Target, the archaeal large ribosomal subunit protein uL24: MNNKFSSQWNRSTQTRKQRKYRHNAPLNVRQRFLAAPLAEALRKKYGKRTAQVRKGDTVTILRGQFNKHKGKVDRVDIKRSRIFIEGAQTIKRDGSKILYPIHASKVRIEDLVLEDKKRKAMFEVKK

Starting binder, a 66-residue minibinder: DDYLLYEYELMMIRIVIRGIRKGYSKREIIRRLRRFYRLVISFVGDPEIIRELNEFYRMAVRIVLQ

The site on the target is rich in positive charge, with R30, R32, R63, R80, R82 and K106 lying among less polar groups such as P26, V29, F33 and H103. The binder meets it mainly with helix 1, which includes Y6, E9, L10, I13, I17 and I20, and helix 3, which includes E52, E55, F56, M59 and I63. All structures and binding outcomes here come from prediction, and none has been measured.

Trial 1 makes the binder edit L10->Q, and predicted affinity is about unchanged. In helix 1, L10 lies against the target's R80. Glutamine instead hydrogen bonds to the target's R30 and the backbone of its K79, and the pose shifts, bringing binder I13 and R14 near R30. The new bonds may be offset by the lost contact and the meeting of two arginines. The starting design remains the running best.

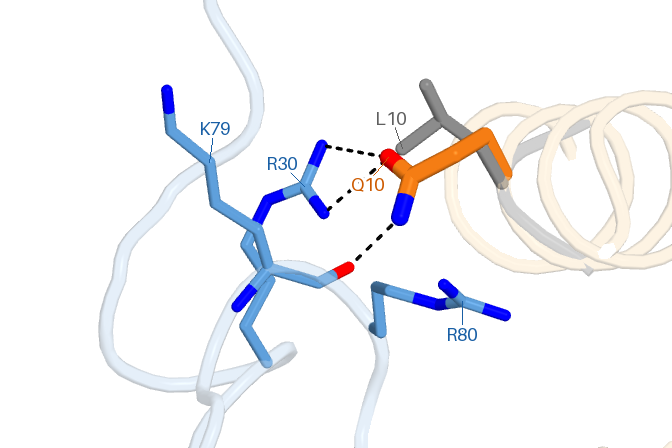
L10->Q near target R30, K79 and R80, with the old binder laid onto the new pose, the old side chain gray, the new one orange and target residues blue. Each close-up shows one of several predicted models, with close polar atoms joined by dashes; only those that persist from model to model count as bonds in the text.

Trial 2, Y57->F + A60->S, comes out ahead in the prediction. Both positions are in helix 3. Residue 57 has no lasting contact with the target in either form, and serine at 60 touches the target's F33 just as alanine does. One hydroxyl is removed and another added, but the contacts do not explain the gain or show which edit provides it. Both enter the running best.

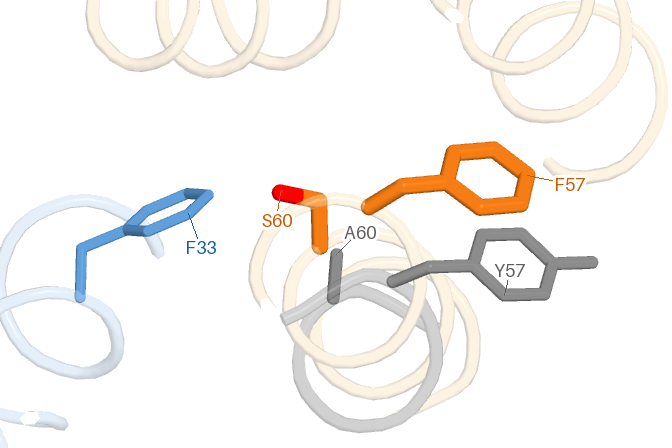
Y57->F + A60->S, shown with target F33.

With F56->H in trial 3, predicted affinity decreases sharply. F56, in helix 3, rests against the target's F33 and H103, and the variant cannot be placed reliably on the target. Histidine keeps a flat ring but is smaller and more polar, so it probably fills this space less well. F56 stays.

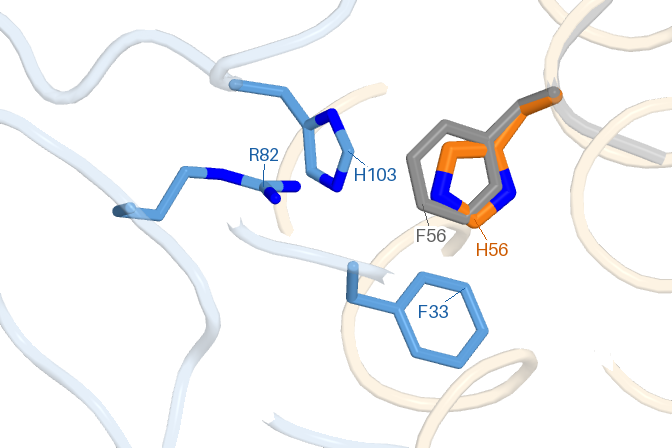
F56->H laid onto the earlier pose, near target F33, R82 and H103.

Trial 4 combines E9->W + E52->H and is far inferior by the score. In the running best, E9 of helix 1 forms salt bridges with the target's R82 and K106, and E52 of helix 3 forms one with its R63. The variant has no dependable binding position. Losing negative charge opposite a basic surface is a plausible cause, as is the bulk of tryptophan, but the edits cannot be separated. Neither is kept.

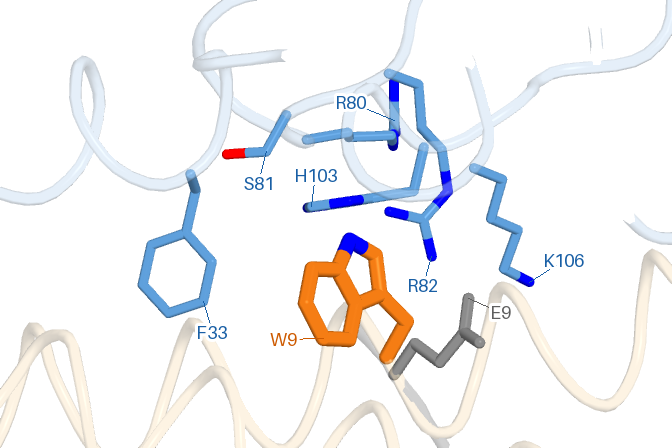
E9->W laid onto the earlier pose, near target R82, H103 and K106.

In trial 5, F56->L falls far behind in the prediction. The phenyl ring that meets the target's F33 and H103 becomes a branched aliphatic group, and the modelled complex turns uncertain. Leucine offers hydrophobicity and histidine a ring, yet neither substitutes, suggesting that this spot needs a side chain that is large, flat and nonpolar at once. The running best keeps F56.

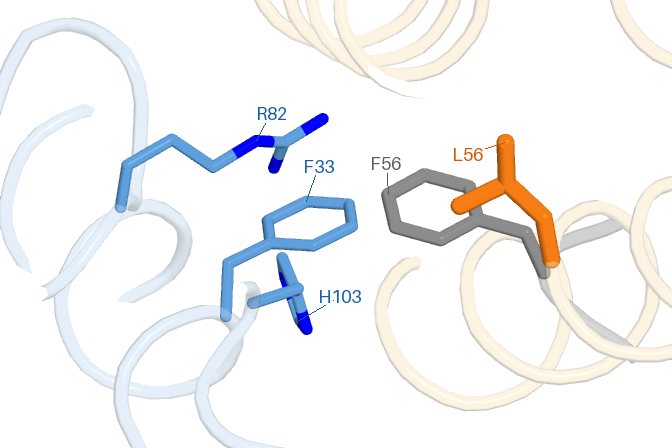
F56->L laid onto the earlier pose, near target F33, R82 and H103.

Trial 6, D2->V + E9->D, brings a large decrease in predicted affinity. At the start of helix 1, D2 hydrogen bonds to the target's Q65, which a valine side chain cannot do. Aspartate at 9 keeps the charge that pairs with the target's R82 and K106 but is one carbon shorter. No trustworthy pose emerges, and either edit could be responsible. Both are dropped.

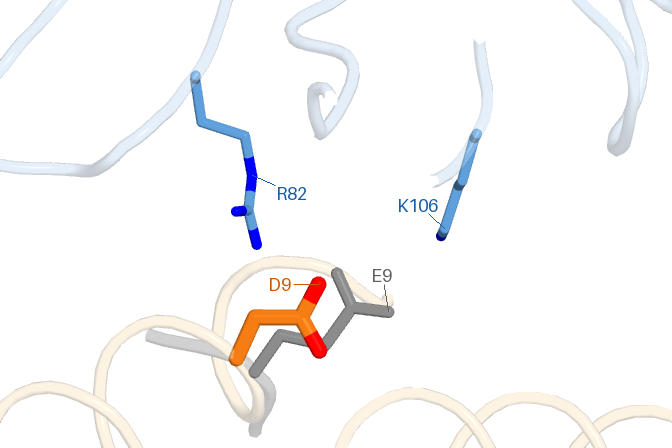
E9->D laid onto the earlier pose, near target R82 and K106.

Trial 7 pairs L10->Q + E55->R, and predicted affinity increases. Where leucine only leans on the target's R80, Q10 now hydrogen bonds to that residue's backbone and to the target's R82. In helix 3, R55 gives up the salt bridge of E55 with the target's R63 and lies alongside it instead. Arginines can stack despite their like charge, which may soften the cost. L10->Q alone makes little difference in trial 1, but the background and its partners differ here, so the credit stays with the pair. Both are carried forward.

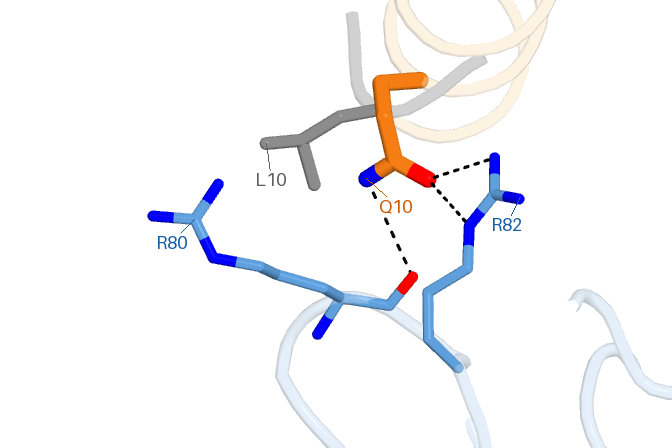
L10->Q beside target R80 and R82.

E9->I + R55->P, in trial 8, comes out far behind in the prediction. Isoleucine cannot make the salt bridges of E9 with the target's R82 and K106. Proline removes the side chain lying along the target's R63 and, lacking a backbone NH, tends to disrupt a helix. Either could explain why the binder's placement becomes unreliable, and the running best is unchanged.

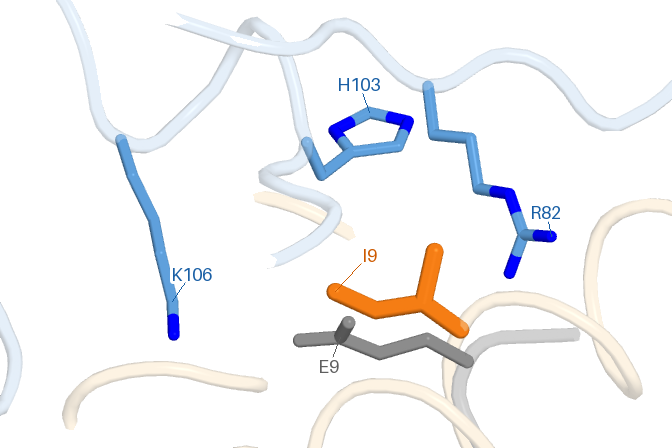
E9->I near target R82, H103 and K106.

Trial 9 introduces I13->K + G23->E and is much inferior by the score. I13, in helix 1, makes a nonpolar contact with the target's F33, while G23, in a loop, only grazes the target's R22. The model finds no convincing arrangement for the variant. Lysine puts a positive charge at a hydrophobic contact on an already basic surface, though losing a flexible loop glycine could also matter. Neither edit is retained.

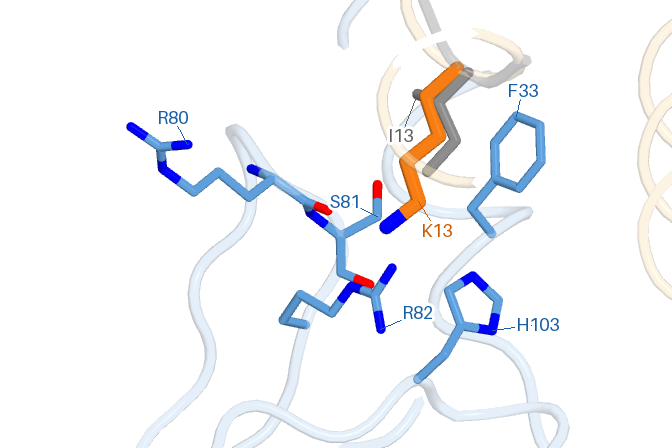
I13->K laid onto the earlier pose, near target F33, R80, R82 and H103.

With I20->V in trial 10, the design comes out ahead in the prediction. Toward the end of helix 1, I20 touches the target's P26 and V29, whereas V20 touches its A25 and V29. Valine keeps the branched, nonpolar character with one carbon fewer, which may let it sit more comfortably against this patch. It joins the running best.

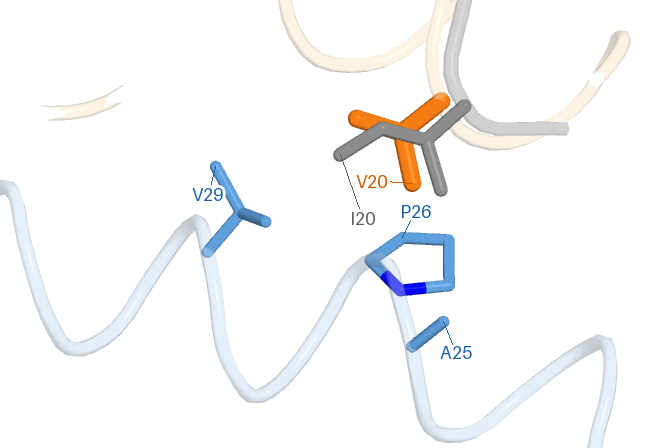
I20->V beside target A25, P26 and V29.

Trial 11, Y6->F, is superior by the score. Y6, early in helix 1, contacts the target's R82 and P101, and phenylalanine extends this to its I102 and H103. Without the hydroxyl, the ring can presumably settle more snugly against that loop. Its neighbours adjust too. Binder D2 moves its hydrogen bond to the backbone of target Q65, binder Y3 gains a backbone hydrogen bond with target Y100, and binder E9 gains a hydrogen bond to target H103. The target's R82 loses its bonds to E9 and Q10, so these appear dispensable in this arrangement. F6 is carried forward.

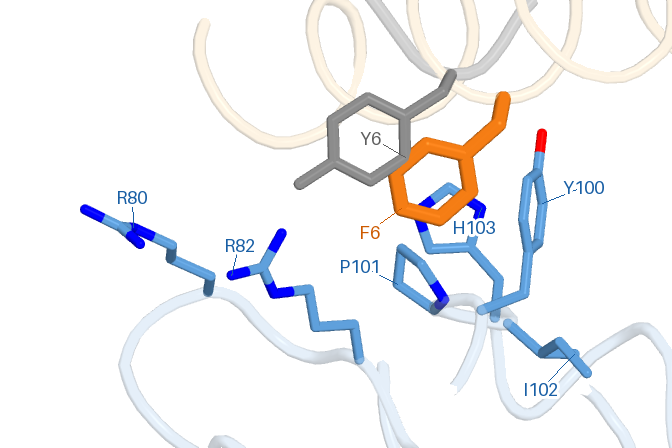
Y6->F among target R82, Y100, P101, I102 and H103.

In trial 12, F56->D + I63->R lowers predicted affinity greatly. F56 now rests against the target's H103. Binder I63, late in helix 3, lies against the target's R32 and F33 and makes a backbone hydrogen bond with R32. Both hydrophobic side chains become charged, and the pose is no longer well defined. The result agrees with the earlier losses at 56, so it says little about arginine at 63 alone. Both edits are discarded.

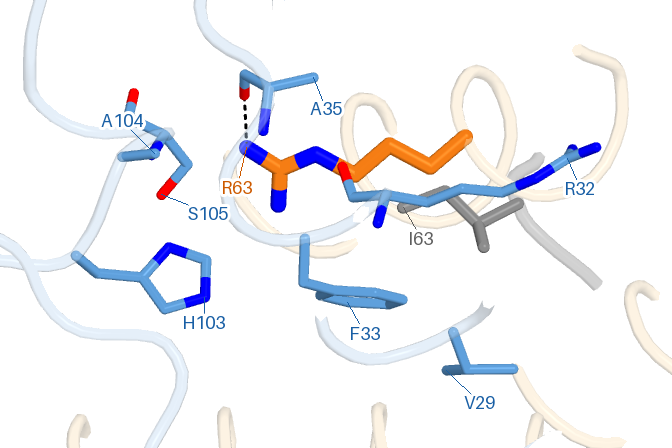
I63->R near target V29, R32, F33 and S105.

Trial 13 makes the edit E52->L, which ends far behind in the prediction. Leucine cannot replace the salt bridge from E52 to the target's R63, and the binder has no reliable placement. This single edit suggests that the charge pair is important, perhaps especially with binder R55 also close to R63. E52 stays.

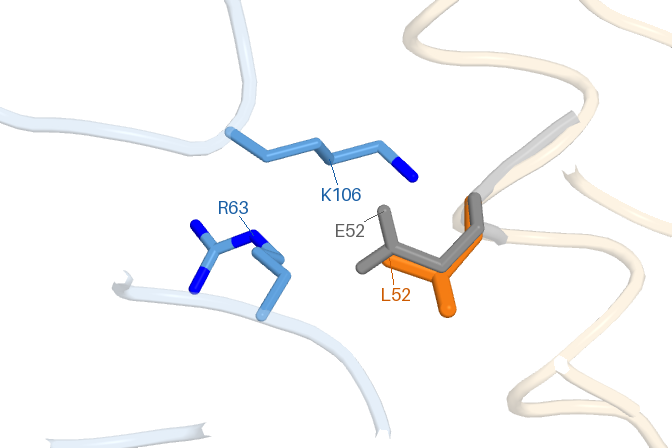
E52->L laid onto the earlier pose, near target R63 and K106.

For E9->D alone, in trial 14, predicted affinity decreases steeply. E9 lies against the target's H103, hydrogen bonds to it and forms a salt bridge with its K106. D9 pairs with the target's R82 instead. Along helix 1, Y3, F6 and I13 lose contacts with the target's Y100, I102 and S81 respectively, while I17 and V20 pick up its P26 and Y21. Charge alone is evidently not enough, and glutamate's extra reach probably holds the helix in a more favorable position. E9 remains.

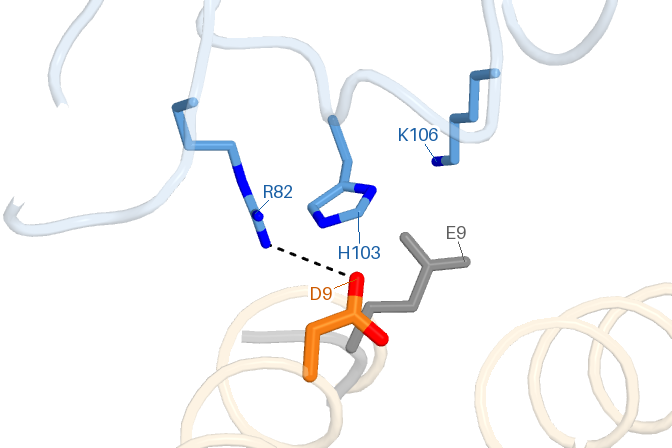
E9->D near target R82, H103 and K106.

Trial 15, V16->L + R21->Y, is far inferior by the score. Both lie in helix 1. V16 touches the target's F33, and the larger leucine also reaches its V29. Tyrosine removes the like-charge approach of binder R21 to target R30 but only brushes the target's R22. These changes look harmless locally, yet the pose shifts. Binder F6 leaves the target's P101 and I102 for R80, and binder D2 loses its bond to the backbone of target Q65. New contacts, including an E9 salt bridge with target R82, apparently do not compensate. Neither edit is kept.

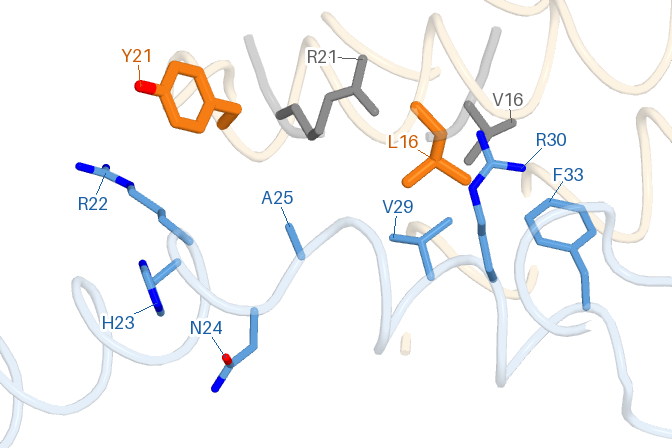
V16->L + R21->Y near target R22, V29, R30 and F33.

With V16->I + I63->A in trial 16, the design comes out well behind in the prediction, by a large margin. Isoleucine adds bulk where V16 meets the target's F33, and alanine removes most of the side chain that meets the target's R32 and F33. The modelled placement becomes doubtful. Crowding at 16, a gap at 63 or both could be responsible, and the running best stands.

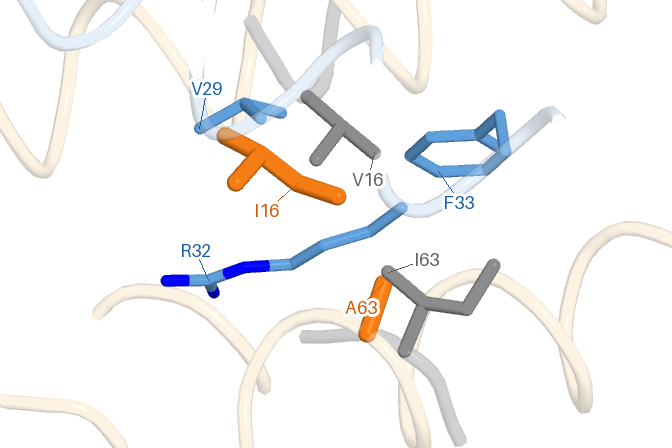
V16->I + I63->A near target V29, R32 and F33.

Trial 17, E9->A, gives a large drop in predicted affinity. Alanine can neither hydrogen bond to the target's H103 nor pair with its K106, and no dependable pose is found. Together with the aspartate result, this suggests that position 9 needs both the charge and the length of glutamate. The edit is not kept.

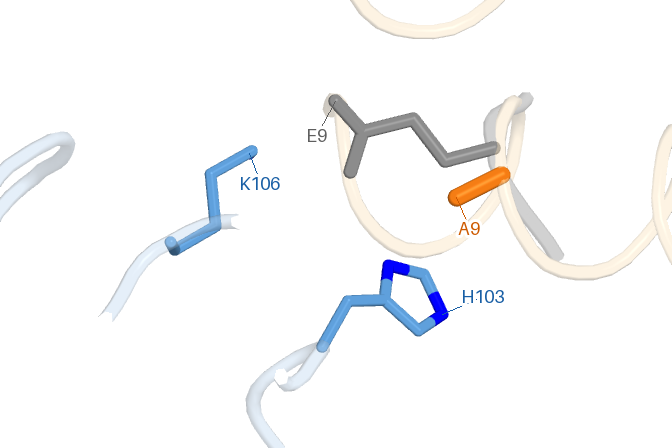
E9->A laid onto the earlier pose, near target H103 and K106.

The best design overall is the one from trial 11, carrying Y6->F + L10->Q + I20->V + E55->R + Y57->F + A60->S. It comes out far ahead of the start in the prediction, and its interface is modelled with confidence.

Final binder: DDYLLFEYEQMMIRIVIRGVRKGYSKREIIRRLRRFYRLVISFVGDPEIIRELNRFFRMSVRIVLQ

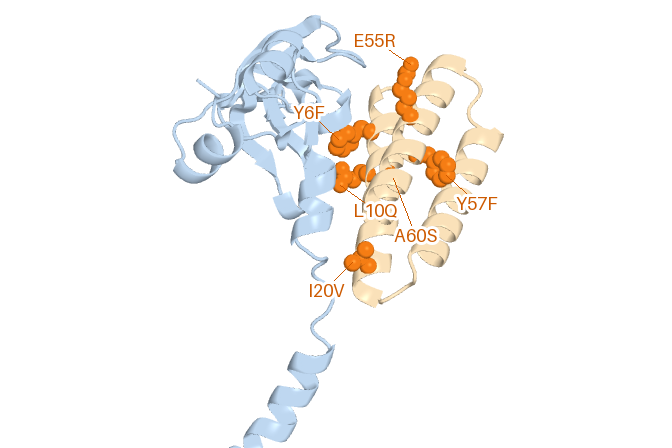
The whole final complex, with the target pale blue, the binder pale orange and the side chains that differ from the start as orange spheres.

For this target, the predictions favor a nonpolar contact surface with well-placed acidic side chains. The clearest preferences are glutamate at binder position 9, reaching target H103 and K106, glutamate at 52, paired with target R63, and phenylalanine at 56, against target H103. Phenylalanine is preferred to tyrosine at 6, beside the target's P101 to H103, and valine to isoleucine at 20, beside its V29. Binder I13, V16, M59 and I63 surround the target's F33, although 13, 16 and 63 are changed only in paired edits and 59 is untested. Q10, R55, F57 and S60 are supported only in the pairs that introduce them.

The predictions argue against shortening or neutralizing E9, removing the charge at 52, or replacing F56 with a smaller or more polar residue. More tentatively, they discourage adding charge or changing side-chain size at 13, 16 and 63. Charge matching alone is a poor guide on this basic surface, since the favored design has R55 beside target R63, while an aspartate at 9 forms a salt bridge and still fares far worse in the prediction.